# Recognition of a DUF4911 Domain by a Designed Minibinder

The target is a DUF4911 domain-containing protein from Desulfobulbaceae.

Target sequence: MKPNLNTLDQLFLRISEEKFHYLKSILEGYDNFGVLTSCPEKHGVVVLRFSPGLKKEILELLGSLSEVLKKH

Starting binder, 90 residues: SEIEKLEEIVKEAINDPEVKYTSEIYEEDGIIYADLKLISDGRVLEIEIILLDSDPDIIIIIVKTPIKSQKDRDLLYNFIKNLFEGFEKQ

Computed backbone of the complex, before any changes:
């Protein structure tokens, strides 16, 4: 079943470039969590496009990674 | 308070007097949520800001409305840019 573009939400998060690659690797280990890209309009901001049904799981993951993701 | 700081940042990030907004800011399980509606020309963008930690180093912005026009995309990205710049001033 193809995802419908009208069913994907966008999540914006500020992280460092090193943390972007780290987070991207973790997210790729989960099927269907979404696609992480950089935001061209603002340096240091990344965009995760994801299915709304996974919102809680994604927030729980980001919460568990919060200390690692914090800017130094 | 953190809620008052967030409201001021949101107000300043809306840098267009023709854009109206409503906000509902609440705390659930120690997490602060701001549910926003940005209203321009009868169109509504639904946005949620989530502060996962009382320290505002982790800021998540979720856009709930499908973006169907360049005008809506421009409004959204300008708001996102201004919002993060507001947090950086802290």
């Amino acid at each position: 079943m193809k995802p419908n573009l009208n069913t994907l939400d966008q999540l914006f998060l500020r992280i460092s470039e090193e943390k972007f690659h780290y987070l991207k690797s973790i997210l790729e280990g989960y099927d269907n969590f979404g696609v992480l890209t950089s935001c061209p309009e603002k340096h240091g901001v990344v965009v995760l496009r994801f299915s709304p049904g996974l919102k809680k799981e994604i927030l729980e993951l980001l919460g568990s990674l919060s200390e690692v993701l914090k800017k130094h | 308070s953190e809620i008052e700081k967030l409201e001021e940042i949101v107000k300043e990030a809306i840098n267009d007097p023709e854009v109206k907004y409503t906000s509902e800011i609440y705390e659930e399980d120690g997490i602060i949520y701001a549910d926003l509606k940005l209203i321009s020309d009868g169109r509504v963008l639904e946005i949620e800001i989530i502060l996962l930690d009382s320290d505002p180093d982790i800021i998540i912005i979720i856009v709930k409305t499908p973006i169907k026009s360049q005008k809506d995309r421009d409004l959204l990205y300008n708001f996102i840019k201004n919002l993060f710049e507001g947090f950086e001033k802290q």

Every structure and every binding outcome described here is computed by a model; none has been measured.

## The second helix beside Arg14

The first variant carries Phe84Tyr, on the binder's second helix. It is predicted to improve binding by a wide margin, and it becomes the working design. In the starting binder, Phe84 lies against the target's Phe12, Leu13, Arg14 and Val45. Tyr84 keeps only the contact with Arg14 but adds a hydrogen bond from its side chain to the Arg14 backbone. The new hydroxyl probably helps by giving the ring a polar partner at this partly polar edge. Elsewhere, the binder's Leu76 now reaches the target's Phe12.

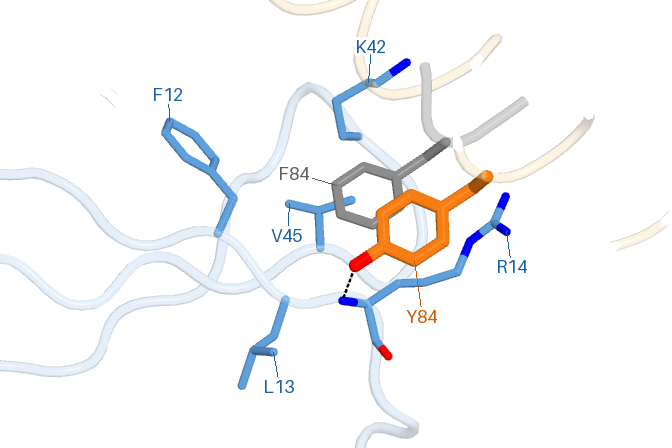
Phe84Tyr, with the old side chain in gray, the new one in orange and the target's Phe12, Leu13, Arg14, Lys42 and Val45 in blue. Each close-up shows one of several predicted models, with close polar atoms joined by dashes; the text counts only contacts that most of the models share.

## Strand 3, the neighboring loop and the central strand

Ile50Ser, on the binder's strand 3, is expected to hurt binding badly, so the working design stays as it is. Ile50 sits against the target's Leu59, whereas Ser50 makes no lasting contact with the target. Serine is small and polar, a likely poor substitute beside a leucine. The binder's Ile62 moves into contact with Leu59 but gives up Phe50 of the target, and Tyr84 gains Val45. These shifts do not rescue the variant.

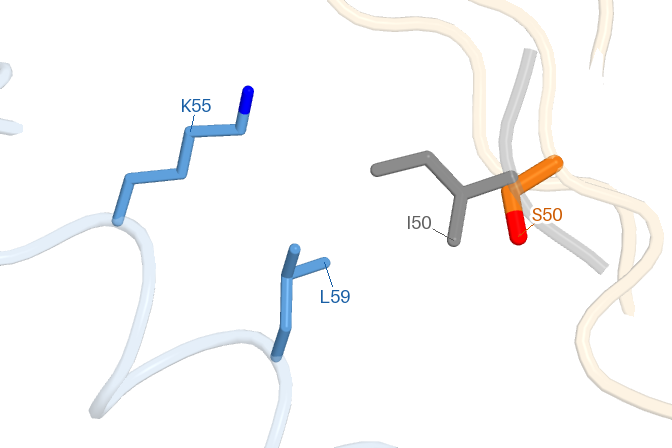
Ile50Ser, with the target's Lys55 and Leu59.

Asp55Glu changes a loop residue at the rim of the interface. This variant is inferior by the score, and the swap is dropped. Asp55 only grazes the target's Lys70, and Glu55 finds no stable partner at all. The charge is the same and the side chain merely longer, so the contacts say little about why the prediction falls.

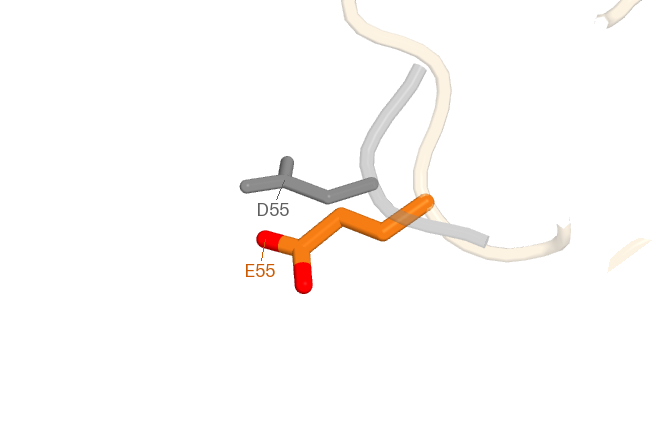
Asp55Glu, where no target residue lies close enough to be drawn.

Ile61Leu falls in the middle of strand 4, and predicted affinity decreases. The working design keeps Ile61. Before and after the swap, the backbone of residue 61 is hydrogen bonded to the backbone of the target's Phe12, joining the two proteins strand to strand. Since that link survives and both side chains are nonpolar, the contacts do not explain the loss.

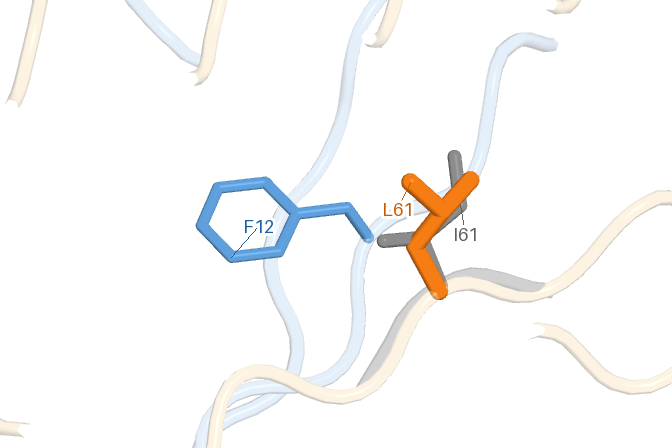
Ile61Leu, with the target's Phe12.

Ile50Leu returns to strand 3 with a gentler change than serine. It too is predicted to impair binding, though less severely than Ile50Ser, and Ile50 is retained. Leu50 still rests against the target's Leu59. Nearby, the binder's Asp55 gains a salt bridge with Lys70 while Asp57 loses its contact with that same lysine. Leucine and isoleucine differ in shape rather than polarity, so a subtle difference in fit is possible, but the contacts do not show one.

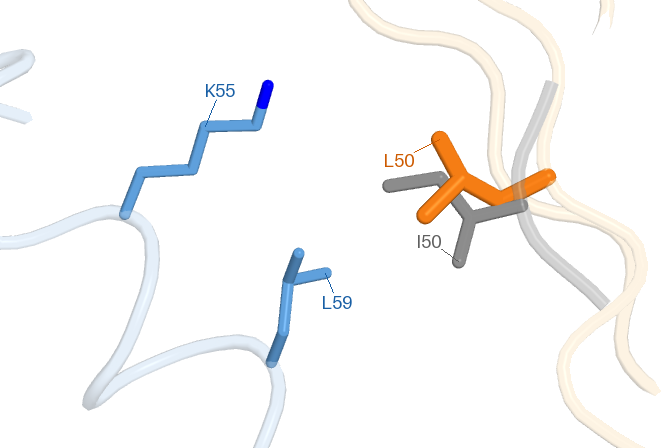
Ile50Leu, with the target's Lys55 and Leu59.

## The loop and the second helix

Asp55Ala/Tyr77Lys pairs a loop swap with one on the second helix. The pair is predicted to destabilize the complex, and neither swap is kept. Ala55 comes to rest against the target's Ser66 and Lys70. Tyr77, which lies against Phe12 and Cys39, gives way to a lysine that forms a salt bridge with the target's Glu41. The binder's Ser54 also gains a hydrogen bond to Ser66, but Leu52 and Ile60 both lose Leu62, and Asp53 loses its salt bridge with Lys70. A charged lysine may not make up for the nonpolar contacts of the tyrosine ring, though the two swaps cannot be told apart here.

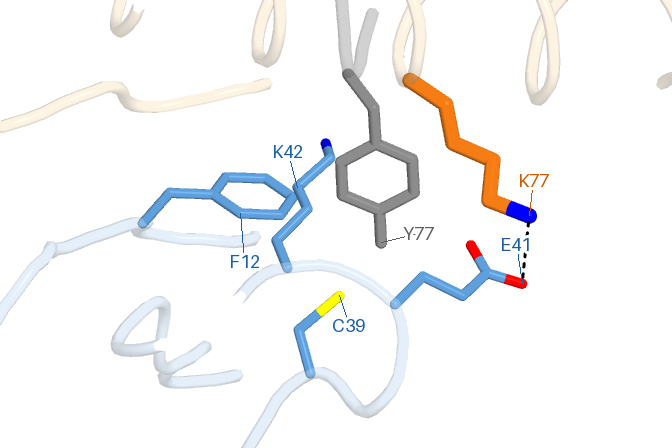
Tyr77Lys, with the target's Phe12, Cys39, Glu41 and Lys42.

Asp55Ile/Arg73Phe again joins the loop to the second helix. Predicted affinity decreases sharply, and the working design is unchanged. In it, Asp55 has only a marginal contact with the target's Lys70, while Arg73 forms a salt bridge with Glu41. The model finds no reliable placement for the variant, so its new contacts cannot be read. Losing the positive charge opposite Glu41 is one plausible cause, but this pair alone cannot assign the blame.

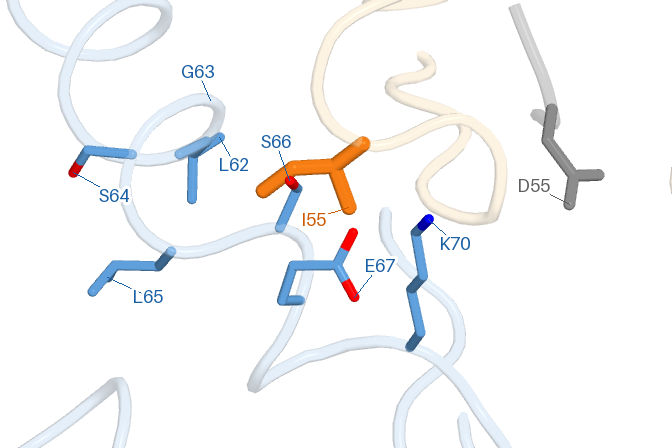
Asp55Ile, laid onto the earlier design's pose, with the target's Leu62, Gly63, Ser64, Leu65, Ser66, Glu67 and Lys70.

Ile62Gly/Tyr77Val trims side chains on strand 4 and the second helix. The variant is far inferior by the score and is set aside. Ile62 lies against the target's Leu11 and Phe50, and Tyr77 against Phe12 and Cys39. Glycine has no side chain to offer, and valine is smaller than tyrosine and lacks its ring, so a loss of nonpolar contact is the likely problem. With no dependable pose and two swaps made together, their shares remain unknown.

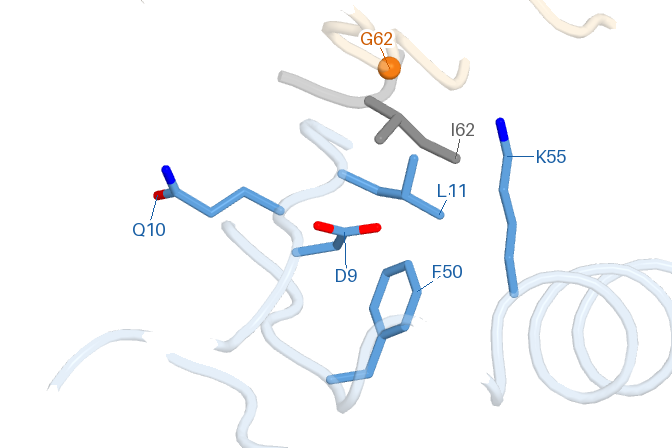
Ile62Gly, with the target's Asp9, Gln10, Leu11, Phe50 and Lys55.

Arg73Phe now appears by itself. It is expected to hurt binding severely, and Arg73 stays. The working design's salt bridge between Arg73 and the target's Glu41 cannot form with phenylalanine, which is uncharged, and that is the probable reason for the drop. Again the model gives no trustworthy pose. The result shows that this swap is enough for a large predicted loss without Asp55Ile, whose own effect is still unsettled.

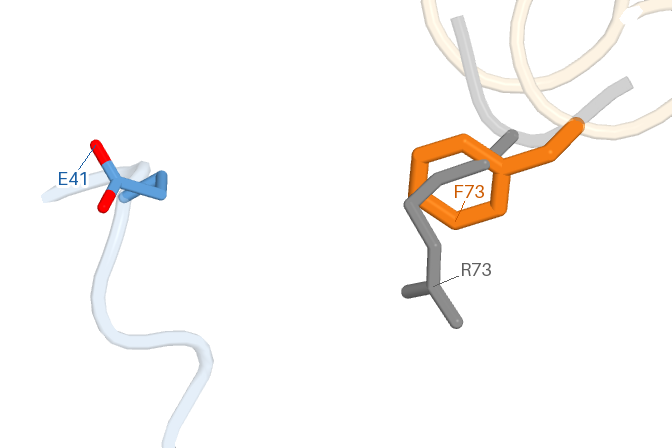
Arg73Phe, with the target's Glu41.

Tyr84Ile/Glu88Lys alters two positions near the end of the second helix. The complex is predicted to be strongly destabilized, and both original residues remain. Tyr84 lies against the target's Arg14 and hydrogen bonds to its backbone; Glu88 forms a salt bridge with the same arginine. Isoleucine has neither ring nor hydroxyl, and lysine puts a positive charge where a negative one was. Either change could plausibly weaken the contact with Arg14, but the pose is unreliable and the pair does not separate them.

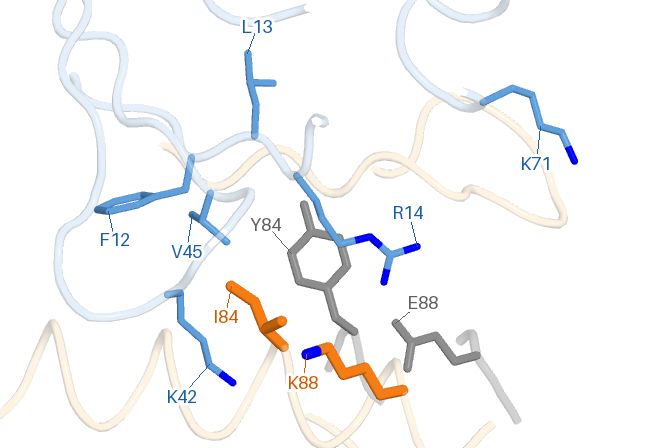
Tyr84Ile/Glu88Lys, with the target's Phe12, Leu13, Arg14, Lys42, Val45 and Lys71.

## Strand 4, from Phe12 to the Ser66 end

Ile61Thr revisits the center of strand 4. Like leucine at this position, threonine is predicted to impair binding, and the working design keeps isoleucine. The backbone hydrogen bond with the target's Phe12 persists. Around it, Tyr84 shifts its hydrogen bond from the Arg14 backbone to that of Phe12 and gains contact with the Phe12 side chain, Glu88 gains a salt bridge with Lys42, and the binder's Leu52 loses Leu62. Threonine's polarity may carry a cost, but that cannot account for nonpolar leucine also falling short.

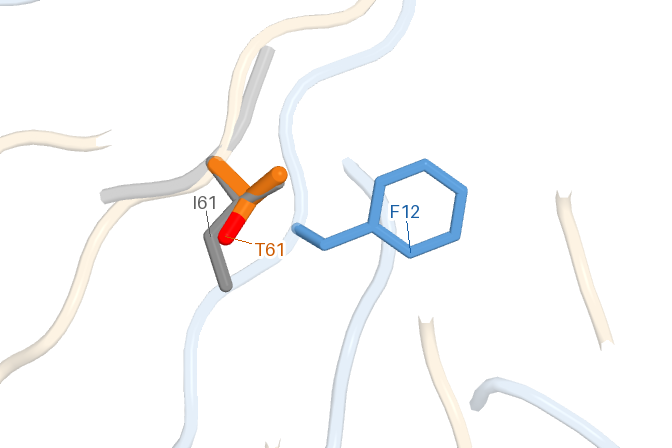
Ile61Thr, with the target's Phe12.

Ile58Leu lies farther up the same strand. Predicted affinity increases, and Leu58 joins the working design. Ile58 touches the target's Ser66, Leu69 and Lys70; Leu58 keeps Ser66 and exchanges the other two for Leu13. The variant also loses the salt bridge between Asp53 and Lys70 and the contact between Tyr77 and Cys39. Meeting a nonpolar leucine rather than a lysine may favor the new side chain, although the contacts do not clearly show why the balance is positive.

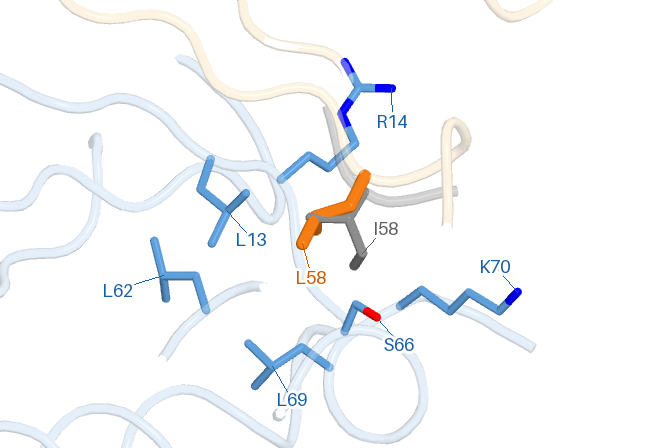
Ile58Leu, with the target's Leu13, Arg14, Leu62, Ser66, Leu69 and Lys70.

Leu58Arg/Glu88Arg places two arginines at the interface. It is expected to hurt binding greatly, and neither is carried forward. Arg58 forms hydrogen bonds to both the backbone and side chain of the target's Ser66 and touches Lys70, but it also comes near the positively charged Lys19. Arg88 replaces a salt bridge with Arg14 by a meeting of like charges. Asp53 recovers its salt bridge with Lys70, while Ile60 loses Leu59 and Ile62 loses Lys55. Added positive charge on an already positive surface is a likely cause, shared between the swaps in unknown proportion.

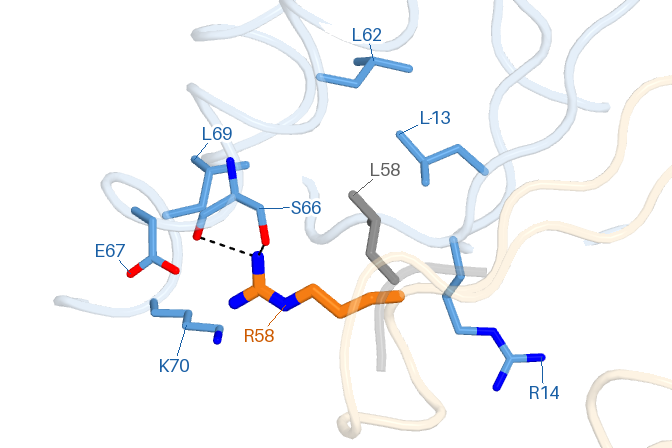
Leu58Arg, with the target's Leu13, Arg14, Leu62, Ser66, Glu67, Leu69 and Lys70.

Ile62Met tests a longer, more flexible nonpolar side chain on strand 4. By the score it is inferior, and Ile62 remains. Both residues lie against the target's Leu11, Phe50 and Lys55, so the listed contacts are identical and offer no explanation.

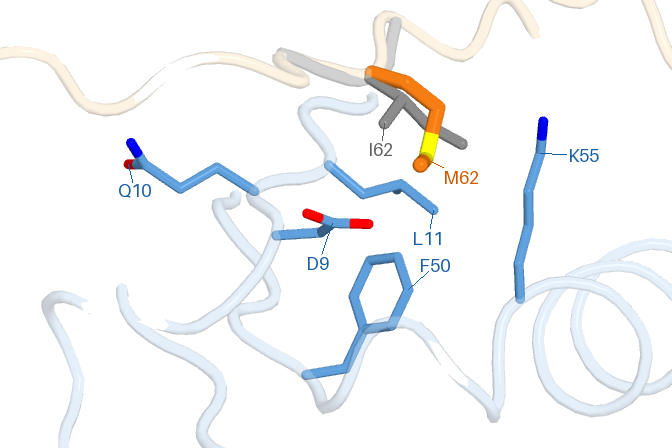
Ile62Met, with the target's Asp9, Gln10, Leu11, Phe50 and Lys55.

## Positions 59 and 84, and the nearby loop

Ile59Trp/Tyr84Phe combines a strand 4 swap with a return to phenylalanine on the second helix. Together they are predicted to stabilize the complex, and both enter the working design. Trp59 makes only marginal contact with the target's Phe12, Leu13 and Arg14; Ile59 just reaches the first two. Phe84 gives up the hydrogen bond to the Arg14 backbone but spreads across Phe12, Leu13, Arg14, Lys42 and Val45. Leu52 gains Gly63, and Asp53 gains a hydrogen bond and close contact with Ser66. In exchange, Leu58 loses Leu13, and Ile60 loses Leu59 and Leu62. Broader aromatic contact may help, but the pair does not show which swap matters more.

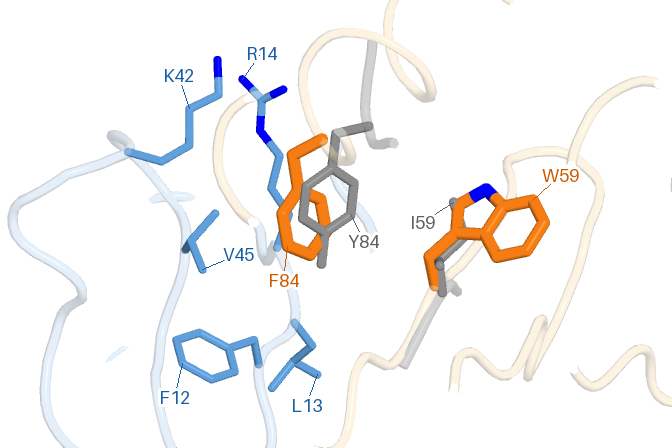
Ile59Trp/Tyr84Phe, with the target's Phe12, Leu13, Arg14, Lys42 and Val45.

Asp55Asn removes the loop residue's charge while nearly preserving its size. Predicted affinity is essentially unchanged, and the working design keeps Asp55. The aspartate's slight contact with the target's Lys70 disappears, and asparagine finds no steady replacement. So weak a contact probably contributes little.

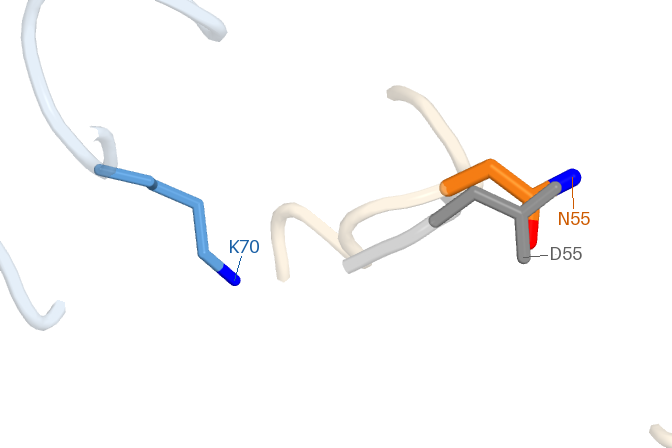
Asp55Asn, with the target's Lys70.

Trp59Arg tests the new tryptophan alone. The swap is predicted to impair binding, and Trp59 stays. Both side chains only skim the target's Phe12, Leu13 and Arg14. Ile60 regains Leu59 and Leu62, and Leu76 gains Phe12, but Leu52 loses Leu62 and Gly63, and Asp53 loses its hydrogen bond to Ser66. A positive charge near Arg14 is a plausible drawback. This variant favors tryptophan over arginine; it does not compare tryptophan with the earlier isoleucine.

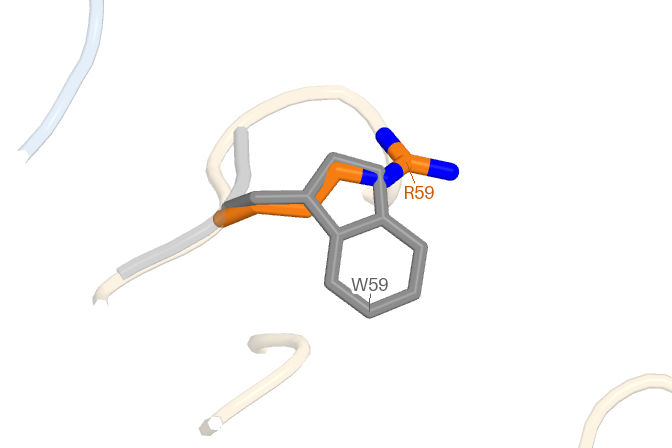
Trp59Arg, where no target residue lies close enough to be drawn.

## Strand 3 and the loop beside Lys70

Glu48Lys/Pro56Thr changes one residue on strand 3 and one in the loop. The score barely moves, and the working design is left alone. Glu48 loses its salt bridge with the target's Lys55, and Lys48 finds no steady partner. Pro56 has a backbone hydrogen bond to Lys70 and touches Lys70 and His72; Thr56 instead touches Ser66, Glu67 and Lys70. Leu52 and Ile60 gain Leu59, and Leu76 gains Phe12. Against this, Asp53 loses its salt bridge with Lys70 but also its uneasy closeness to Glu67, and Ser54 loses a backbone hydrogen bond to Lys70. Gains and losses may simply offset one another.

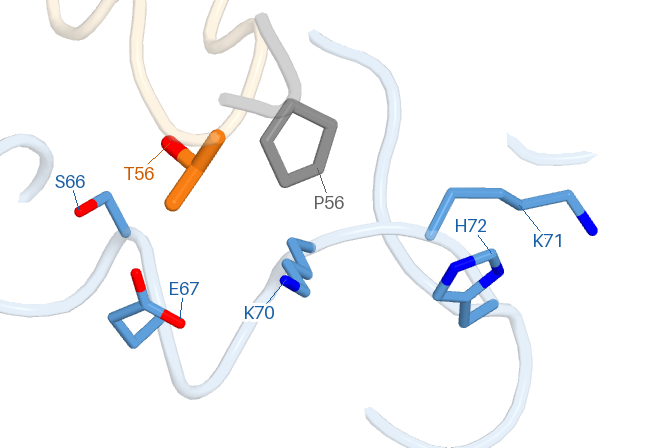
Pro56Thr, with the target's Ser66, Glu67, Lys70, Lys71 and His72.

The best design overall is therefore the one carrying Ile58Leu and Ile59Trp, with position 84 back to its original phenylalanine. It is predicted to bind far better than the starting binder.

Final sequence: SEIEKLEEIVKEAINDPEVKYTSEIYEEDGIIYADLKLISDGRVLEIEIILLDSDPDLWIIIVKTPIKSQKDRDLLYNFIKNLFEGFEKQ

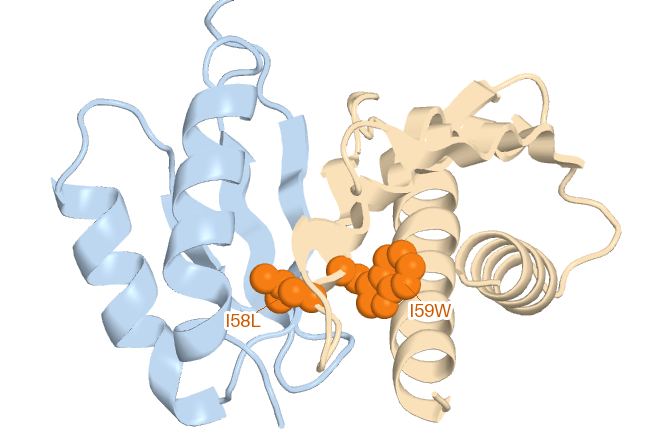
The whole final complex, with the target in pale blue, the binder in pale orange and the side chains that differ from the start as orange spheres.

## What this target wants from a binder

The predictions favor a nonpolar center framed by well-placed charges. On strand 3, position 50 does best with isoleucine against the target's Leu59: leucine is worse, and serine much worse. On strand 4, isoleucine is also preferred at 61, beside the backbone pairing with Phe12, and at 62, against Leu11, Phe50 and Lys55. Even nonpolar replacements there lose ground, for reasons the contacts do not reveal. Leucine is favored over isoleucine at 58. At 59, tryptophan is favored over arginine, but its advantage over isoleucine is seen only alongside a change at 84.

On the second helix, position 84 favors an aromatic ring near Arg14. Whether tyrosine or phenylalanine is better seems to depend on the surrounding residues. Tyr77 also looks worth keeping against Phe12 and Cys39, though its replacements were tried only in pairs.

Charge should complement the target. Arg73 opposite Glu41 has the clearest support, since replacing it alone is predicted to be very costly. Glu88 suits Arg14 and Lys42, and positive residues there look risky, although both were tested with a second swap. Glu48 pairs with Lys55, yet losing that bridge together with Pro56 changes little, so neither residue appears essential. Position 55 tolerates asparagine but not glutamate as well, and its contact with the target is slight.

The predictions therefore advise against small or polar residues at the nonpolar center, extra positive charge near Arg14 or Lys19, and the loss of the positive charge facing Glu41. They also caution that keeping a contact does not guarantee keeping predicted affinity.